The target is the bacterial transcriptional regulator MntR.

Target sequence: MTTPAAAPTPQRRRSAHDRTGVTESAEDYLERIYELIESKGYARVSDIAEALSLSRPSVSIMVQRLDKLGYLLYEKYRGLTLTPEGVRVAQAIRRRHAILTEFFELLGLPGEIVERDVEGVEHHVSQELLQRLESLVTHCRVNPEPLRAMLGQVSDAAPERGSAGSDA

Starting binder sequence: PSAFERFLNEQFEAFQRSAELRARARARANGGEEDEEDEEEDERMYREFLRREEELIRAERAQ

The two are predicted to dock like this:
């Protein structure tokens, strides 16, 4: 009659319908499949289900969708392989995550906030924005002083103390 | 994504949820054992859903 309290998902669930990018579910699958293959040499539906805390039926239909879209090859009982396109997409997703992480770290945010905020936005970043962020991060890595100076202003002028001195 | 893409993803997520509910109901009835006939039925349903999705995409692109 009663179900036990569901285990929390490993990441904070912002509503899926608020996301504007490519489906977060598909990107999570490709990234995790890539990681499984990288670490274990193979990925099976059961491995993916465990890693994402999802049911096997949910994983099975997504894997078949990704097969039809050309990102992986699925054969029942043999595990999965990524196509060259699937590898390129998975690597792009990992690179996006890394660029966003470095950008937020450059802003001086604590690691816990960085992890949470990267996960919250990474699926909504367009390729055009990502390219510009990558360029920005690269330049700030070799020339950090202007950003550091700007961050000092943000720390000194905490906006939420709500002073009446709001002026352009 | 476009409104069309969001519609497709919502339909896919609903289908996944339905598949999960059927799997849970069967597990309760069968003591957790998988049934080859049930797996074949699931595969047929997955193919049909994906075929319809492809048709919708094709119709949208013909615009």
């Amino acid at each position: 009659m009663t179900t036990p309290a569901a285990a929390p998902t490993p990441q904070r669930r912002r509503s899926a319908h608020d996301r504007t990018g490519v489906t977060e579910s598909a990107e999570d699958y490709l990234e995790r499949i890539y990681e499984l293959i990288e670490s274990k040499g193979y990925a099976r539906v059961s491995d993916i289900a465990e890693a994402l805390s999802l049911s096997r039926p949910s994983v099975s239909i997504m894997v078949q969708r990704l097969d039809k879209l050309g990102y992986l090859l699925y054969e029942k009982y043999r595990g999965l392989t990524l196509t060259p396109e699937g590898v390129r997409v998975a690597q792009a997703i990992r690179r996006r995550h890394a660029i966003l992480t470095e950008f937020f770290e450059l802003l001086g945010l604590p690691g816990e906030i960085v992890e949470r905020d990267v996960e919250g936005v990474e699926h909504h970043v367009s390729q055009e924005l990502l390219q510009r962020l990558e360029s920005l991060v690269t330049h700030c890595r070799v020339n950090p002083e202007p950003l550091r100076a700007m961050l000092g202003q943000v720390s000194d002028a905490a906006p939420e103390r709500g002073s009446a001195g709001s002026d352009a | 994504p476009s409104a069309f893409e969001r519609f497709l993803n919502e339909q896919f997520e609903a289908f996944q949820r339905s598949a999960e509910l059927r799997a849970r109901a069967r597990a309760r009835a069968n003591g957790g054992e998988e049934d080859e006939e049930d797996e074949e039925e699931d595969e047929r349903m997955y193919r049909e859903f994906l075929r319809r999705e492809e048709e919708l995409i094709r119709a949208e692109r013909a615009q």

All structures here are computed models of the target–binder complex, and every binding outcome is a prediction drawn from them, not a measurement.

The first step is D42A, in helix 2 of the binder, where Asp42 has no steady contact with the target. Upon this mutation, the complex is predicted to form far more readily, and the variant becomes the template. Ala42 packs against the target's Pro57 and Ile61, a nonpolar patch that probably suits a methyl group better than a carboxylate. The binder also shifts: its Glu20 and Glu34 gain contacts around the target's Ser55, while Asn9 and Glu43 lose hydrogen bonds to the target's Arg65 and Gln64, respectively.

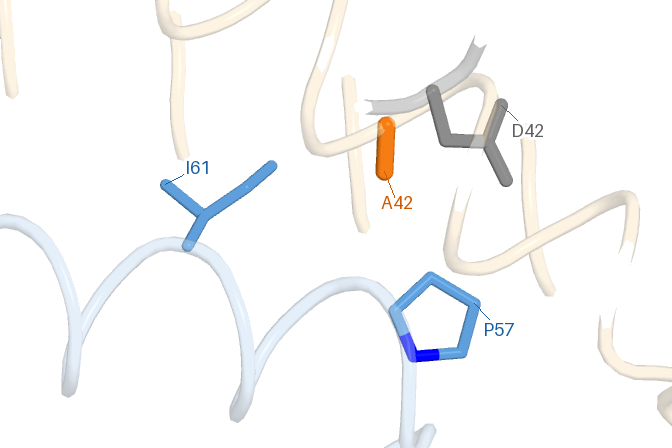
D42A beside the target's Pro57 and Ile61, with the old side chain in gray, the new one in orange and target residues in blue. Each close-up shows one of several predicted models, with close polar atoms joined by dashes; the description keeps to bonds found in a majority of the models.

Step 2 combines E39L, E43K and E53T in helix 2. The three glutamates form salt bridges with the target's Arg56, Lys76 and Arg65, respectively. The variant looks like a far worse binder than the template in the model and is discarded. No reliable pose emerges. Removing acidic partners from a basic surface is a likely cause, although the individual effects cannot be separated.

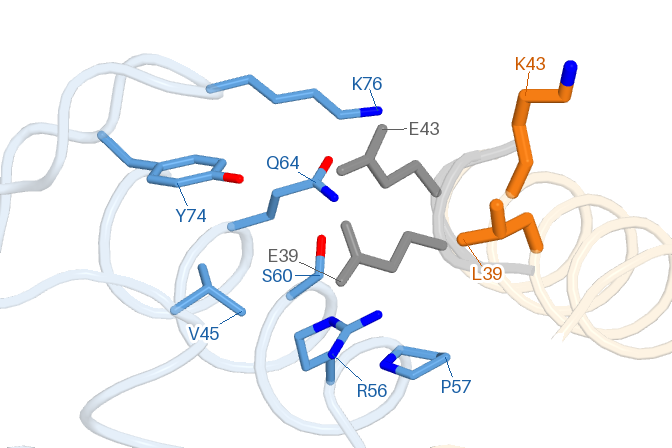
E43K and E39L, overlaid on the template's pose near the target's Arg56, Ser60 and Lys76.

Step 3 introduces A42D, Y46F and R61Q in helix 2. Ala42 lies against the target's Pro57 and Ile61, Tyr46 packs on its Ile61, Gln64 and Arg65, and the binder's Arg61 has no lasting contact. Should the binder carry these mutations, its affinity is expected to fall sharply. The model cannot place it with confidence. Reversing the first step plausibly contributes, but the other mutations may share the cost.

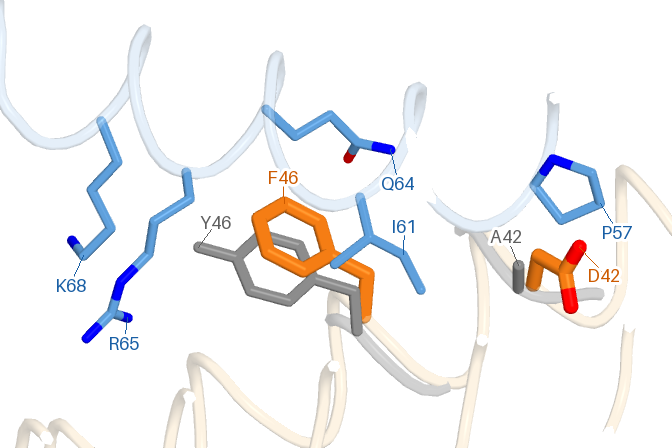
Y46F and A42D, overlaid on the template's pose near the target's Pro57, Ile61, Gln64 and Arg65.

Step 4 tests E43L alone. Glu43 hydrogen-bonds to the target's Ser60, packs against Gln64 and forms a salt bridge with Lys76. For predicted binding, the mutation is very harmful, leaving no well-defined pose. Leucine offers neither charge nor hydrogen bonding, which suggests that this pocket needs a polar side chain.

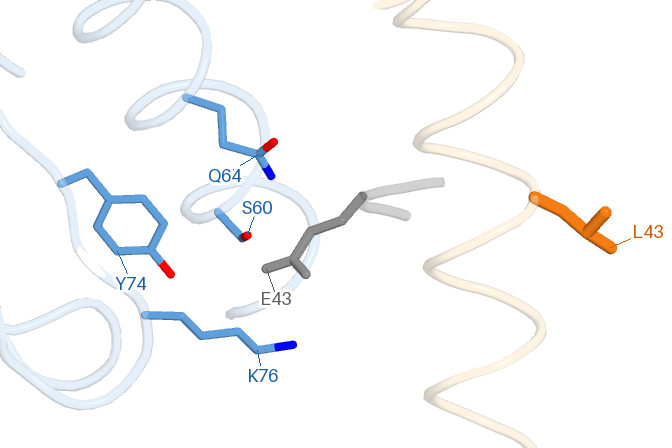
E43L, overlaid on the template's pose among the target's Ser60, Gln64, Tyr74 and Lys76.

Step 5 combines E34R, E40D and E43K. Glu34, in the loop between the binder's helices, holds the target's Arg56 through a salt bridge and backbone hydrogen bonds. Glu40 only grazes the target's Lys76 and Tyr77, while Glu43 pairs with Lys76. With these mutations, the modeled complex forms far less readily. Its geometry is uncertain, but two positive charges now replace acids that faced basic residues, so repulsion is a reasonable explanation.

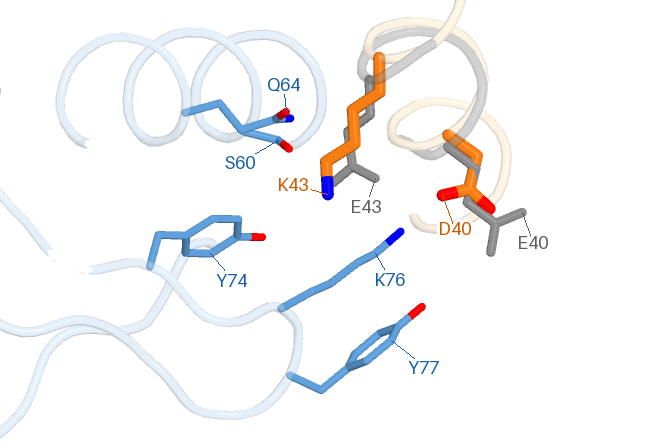
E43K and E40D, overlaid on the template's pose near the target's Ser60, Lys76 and Tyr77.

Step 6 is E36G, at the start of helix 2, where Glu36 hydrogen-bonds to and rests against the target's Tyr77. The variant looks like a much weaker binder than the template in the prediction. Gly36 makes no steady contact, the pose shifts, and the binder's Glu34 loses a backbone hydrogen bond to the target's Arg56. Besides removing the link to Tyr77, glycine may loosen the helix end and the adjoining loop.

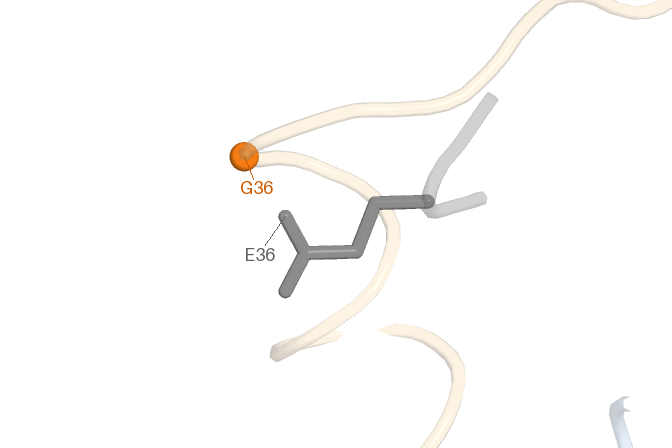
E36G, with the old binder overlaid on the new pose and no target residue close enough to be drawn.

Step 7 isolates Y46F, removing only the hydroxyl from the ring that lies on the target's Ile61, Gln64 and Arg65. Should the binder carry it, affinity is predicted to drop steeply. No dependable pose is found. The hydroxyl appears to matter, but Tyr46 shows no hydrogen bond to the target, so the contacts do not explain the size of the loss.

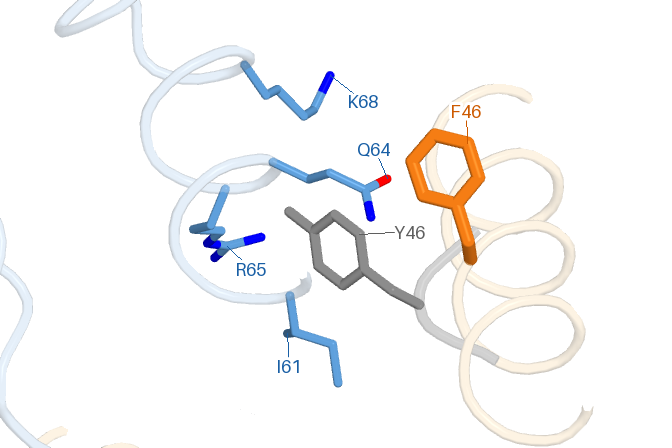
Y46F, overlaid on the template's pose near the target's Ile61, Gln64, Arg65 and Lys68.

Step 8 brings together D38A, Y46L and L50W in helix 2. Asp38 brushes the target's Pro57, Tyr46 covers Ile61 and its neighbors, and Leu50 packs against Lys68. The combination is strongly detrimental to predicted binding, and the binder's placement becomes uncertain. Loss of the tyrosine could be enough, given the previous step, though the bulky tryptophan may also fit poorly.

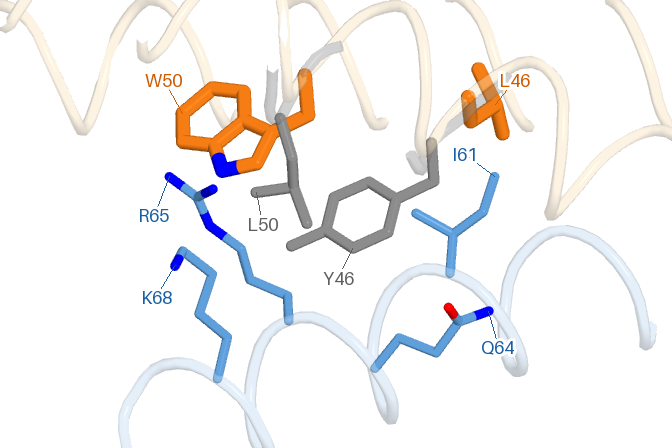
Y46L and L50W, overlaid on the template's pose near the target's Ile61, Arg65 and Lys68.

Step 9 is A42P, replacing the alanine that contacts the target's Pro57 and Ile61. Upon this mutation, the complex is computed to form much less readily, with no convincing pose. Proline is small and nonpolar, but it lacks the amide hydrogen needed within a helix and probably distorts helix 2.

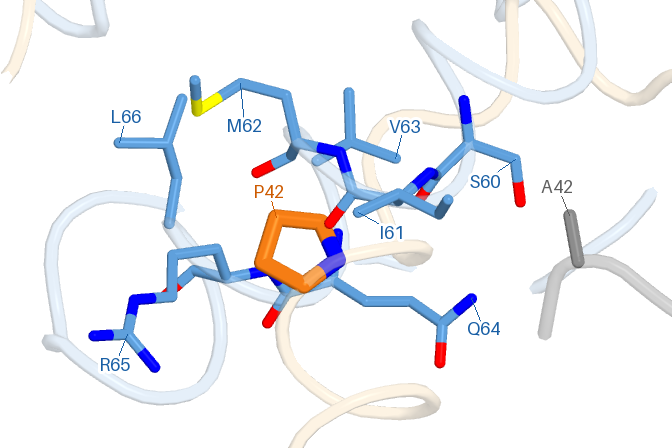
A42P, overlaid on the template's pose with the target's Ser60 through Leu66.

Step 10 makes E20K in helix 1. Glu20 packs against the target's Leu54 and Ser58 and hydrogen-bonds to both the side chain and backbone of Ser55. The modeled variant looks like a far poorer binder than the template. It has no reliable pose, likely because lysine cannot accept the hydrogen bonds that the carboxylate does.

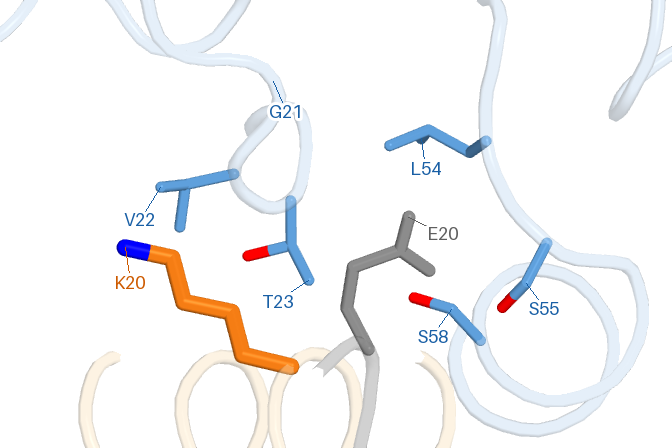
E20K, overlaid on the template's pose near the target's Leu54, Ser55 and Ser58.

Step 11 is F15Y, at a helix 1 ring that rests on the target's Ile61. Should the binder carry this mutation, its predicted affinity will fall markedly. The model finds no trustworthy arrangement. The added hydroxyl may be hard to accommodate in a nonpolar contact, although no specific clash is established.

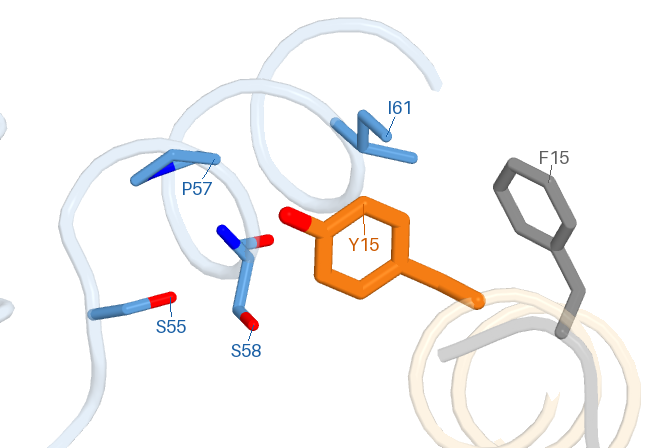
F15Y with the target's Ser55, Pro57, Ser58 and Ile61.

Step 12 tests Y46E, again replacing the tyrosine packed against the target's Ile61, Gln64 and Arg65. For binding, the mutation is predicted to be highly damaging, and the pose is unresolved. A negative charge near Arg65 apparently cannot replace the tyrosine's fit, and it would sit poorly against Ile61.

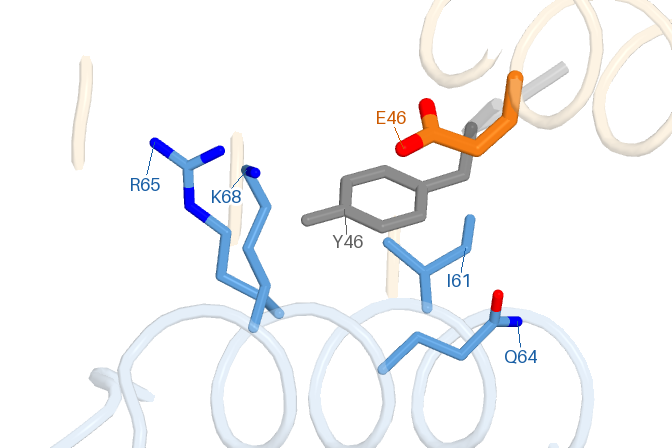
Y46E, overlaid on the template's pose near the target's Ile61, Gln64 and Arg65.

Step 13 combines A42D, E54D and A62N in helix 2. Of the original residues, only Ala42 touches the target consistently, at Pro57 and Ile61. With these mutations, the predicted complex forms far less readily. Asp42 keeps Pro57 but loses Ile61, the binder shifts, and its Glu34 gives up contacts with the target's Ser55 and Arg56. Asp54 gains a salt bridge to the target's Lys68, and Asn62 stays clear. The new bridge seems insufficient to offset the return of aspartate to the nonpolar patch.

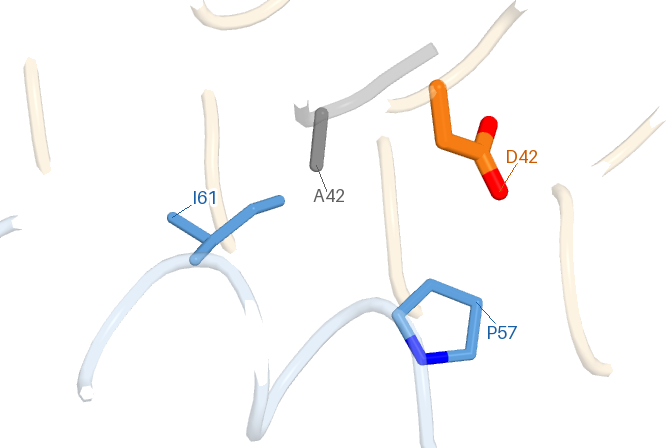
A42D beside the target's Pro57 and Ile61.

Step 14 introduces R17T in helix 1, D35Q in the loop and A42M in helix 2. Arg17 has no steady contact, Asp35 skims the target's Arg56, and Ala42 sits on its Pro57 and Ile61. The variant looks like a much worse binder than the template, and the model cannot position it reliably. Methionine may be too large for the alanine's space, but this step does not isolate it.

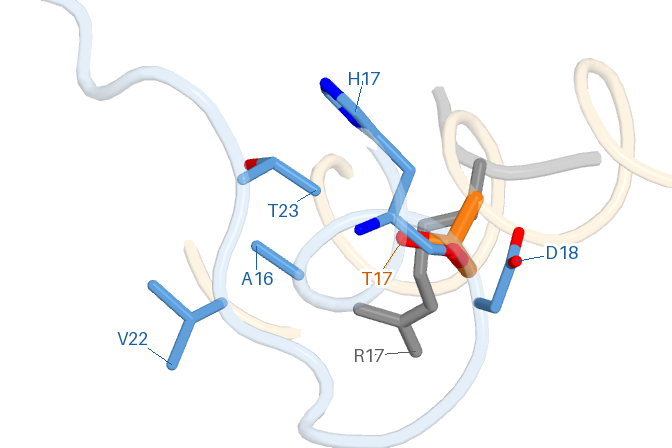
R17T near the target's His17, Asp18, Val22 and Thr23.

Step 15 combines Q16A and A19I in helix 1 with L50E in helix 2. Gln16 hydrogen-bonds to the target's Ser58 and packs on Met62, Ala19 just reaches Ile61, and Leu50 lies against Lys68. Should the binder carry all three, its affinity is expected to rise, and this variant becomes the template. Ile19 packs against the target's Pro57 and Ile61, and Glu50 adds a salt bridge to Lys68. Ala16 makes only slight contact, while the binder's Glu20 now hydrogen-bonds to Ser58 and its Glu13 to the target's Thr23. Ala42 loses Ile61. Better nonpolar packing and charge pairing could both contribute, but no single mutation can be credited.

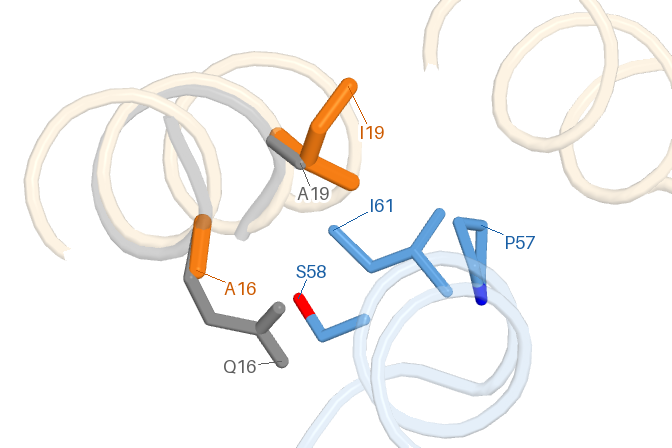
Q16A and A19I near the target's Pro57, Ser58 and Ile61, with the old binder overlaid on the new pose.

Step 16 applies S2Q, F15M and E39R to the new template. Ser2, near the binder's N terminus, has no steady contact. Phe15 packs on the target's Ile61, and Glu39 bridges to Arg56 while touching Pro57 and Ser60. The set is unfavorable for predicted binding and is not retained. Gln2 remains free, Met15 scarcely reaches Ile61, and Arg39 only grazes Pro57, from which the binder's Ala23 and Ala42 also pull away. Thinner packing and an arginine facing Arg56 probably outweigh the contacts that Asn9 and Phe49 gain with the target's Arg65.

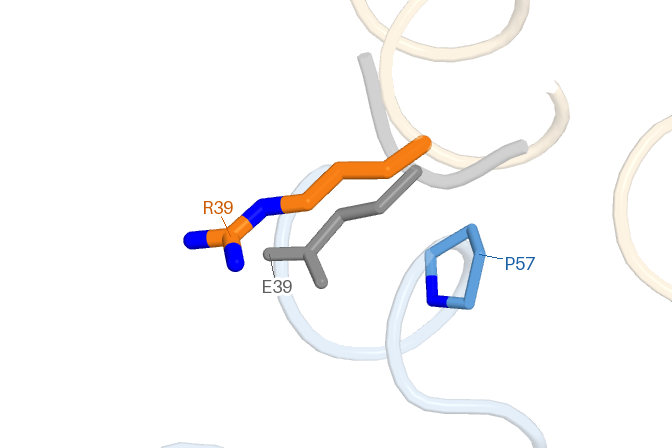
E39R near the target's Pro57, with the old binder overlaid on the new pose.

Step 17 combines E39D, E43Q and E50K, replacing glutamates paired with the target's Arg56, Lys76 and Lys68, respectively. Upon these mutations, the complex is predicted to form about as readily, and the template is kept. Asp39 makes only glancing contact and Lys50 none that persists, but Gln43 hydrogen-bonds to the target's Ser60 and Gln64. Set against E43L, this suggests that hydrogen bonding matters more than charge at position 43. The contacts do not explain why losing the salt bridges, along with some packing on the target's Pro57 and Arg65, costs so little.

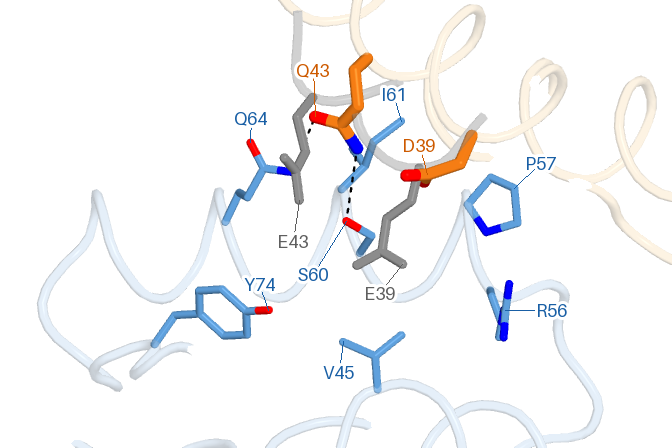
E43Q and E39D near the target's Arg56, Pro57, Ser60 and Gln64.

Step 18 makes P1Q, A42D and Y46I. The binder's terminal Pro1 brushes the target's His17, Ala42 packs on Pro57, and Tyr46 spans Ile61, Gln64 and Arg65. The variant looks like a far weaker binder than the template in the prediction. Gln1 has no steady contact, Asp42 hardly meets Pro57, and Ile46 retains only Ile61. The pose shifts, and the binder's Glu34 loses contacts with the target's Ser55 and Arg56. The mutations at 42 and 46 are the likely causes, consistent with earlier steps.

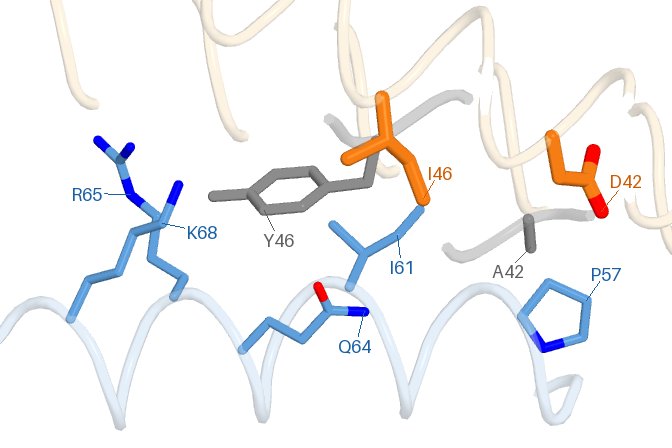
Y46I and A42D near the target's Pro57, Ile61, Gln64 and Arg65.

The best design is the template from step 15, carrying Q16A, A19I, D42A and L50E. It has a confidently modeled interface and is predicted to bind far better than the starting design.

Final binder sequence: PSAFERFLNEQFEAFARSIELRARARARANGGEEDEEDEEEAERMYREFERREEELIRAERAQ

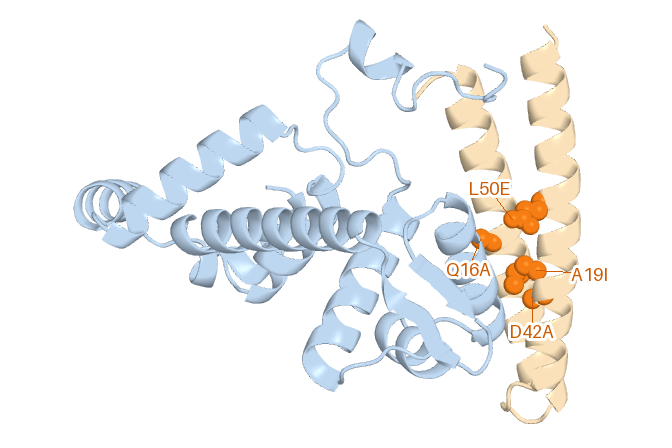
The final complex, with the target in pale blue, the binder in pale orange and side chains that differ from the start as orange spheres.

The predictions favor a binder that covers the target's Pro57 and Ile61 with well-fitted nonpolar side chains: alanine at 42, phenylalanine at 15 and tyrosine at 46, which also reaches the target's Gln64 and Arg65. Isoleucine at 19 joins this patch, though it is supported only as part of a combination.

Around this core, the models favor polar and mostly acidic residues. The binder's Glu20 engages the target's Ser55 and Ser58, Glu36 holds Tyr77, and position 43 needs a hydrogen-bonding side chain near Ser60, either glutamate or apparently glutamine. The binder's Glu34 and Glu39 pair with the target's Arg56, Glu50 with Lys68 and Glu53 with Arg65, although the bridges from 39, 43 and 50 appear dispensable in at least one combination.

The predictions disfavor aspartate or proline at 42, lysine at 20, glycine at 36, leucine at 43, tyrosine at 15 and every tested replacement of Tyr46. Combinations that place positive charge at 34, 39 or 43, opposite the target's Arg56 or Lys76, also fare poorly.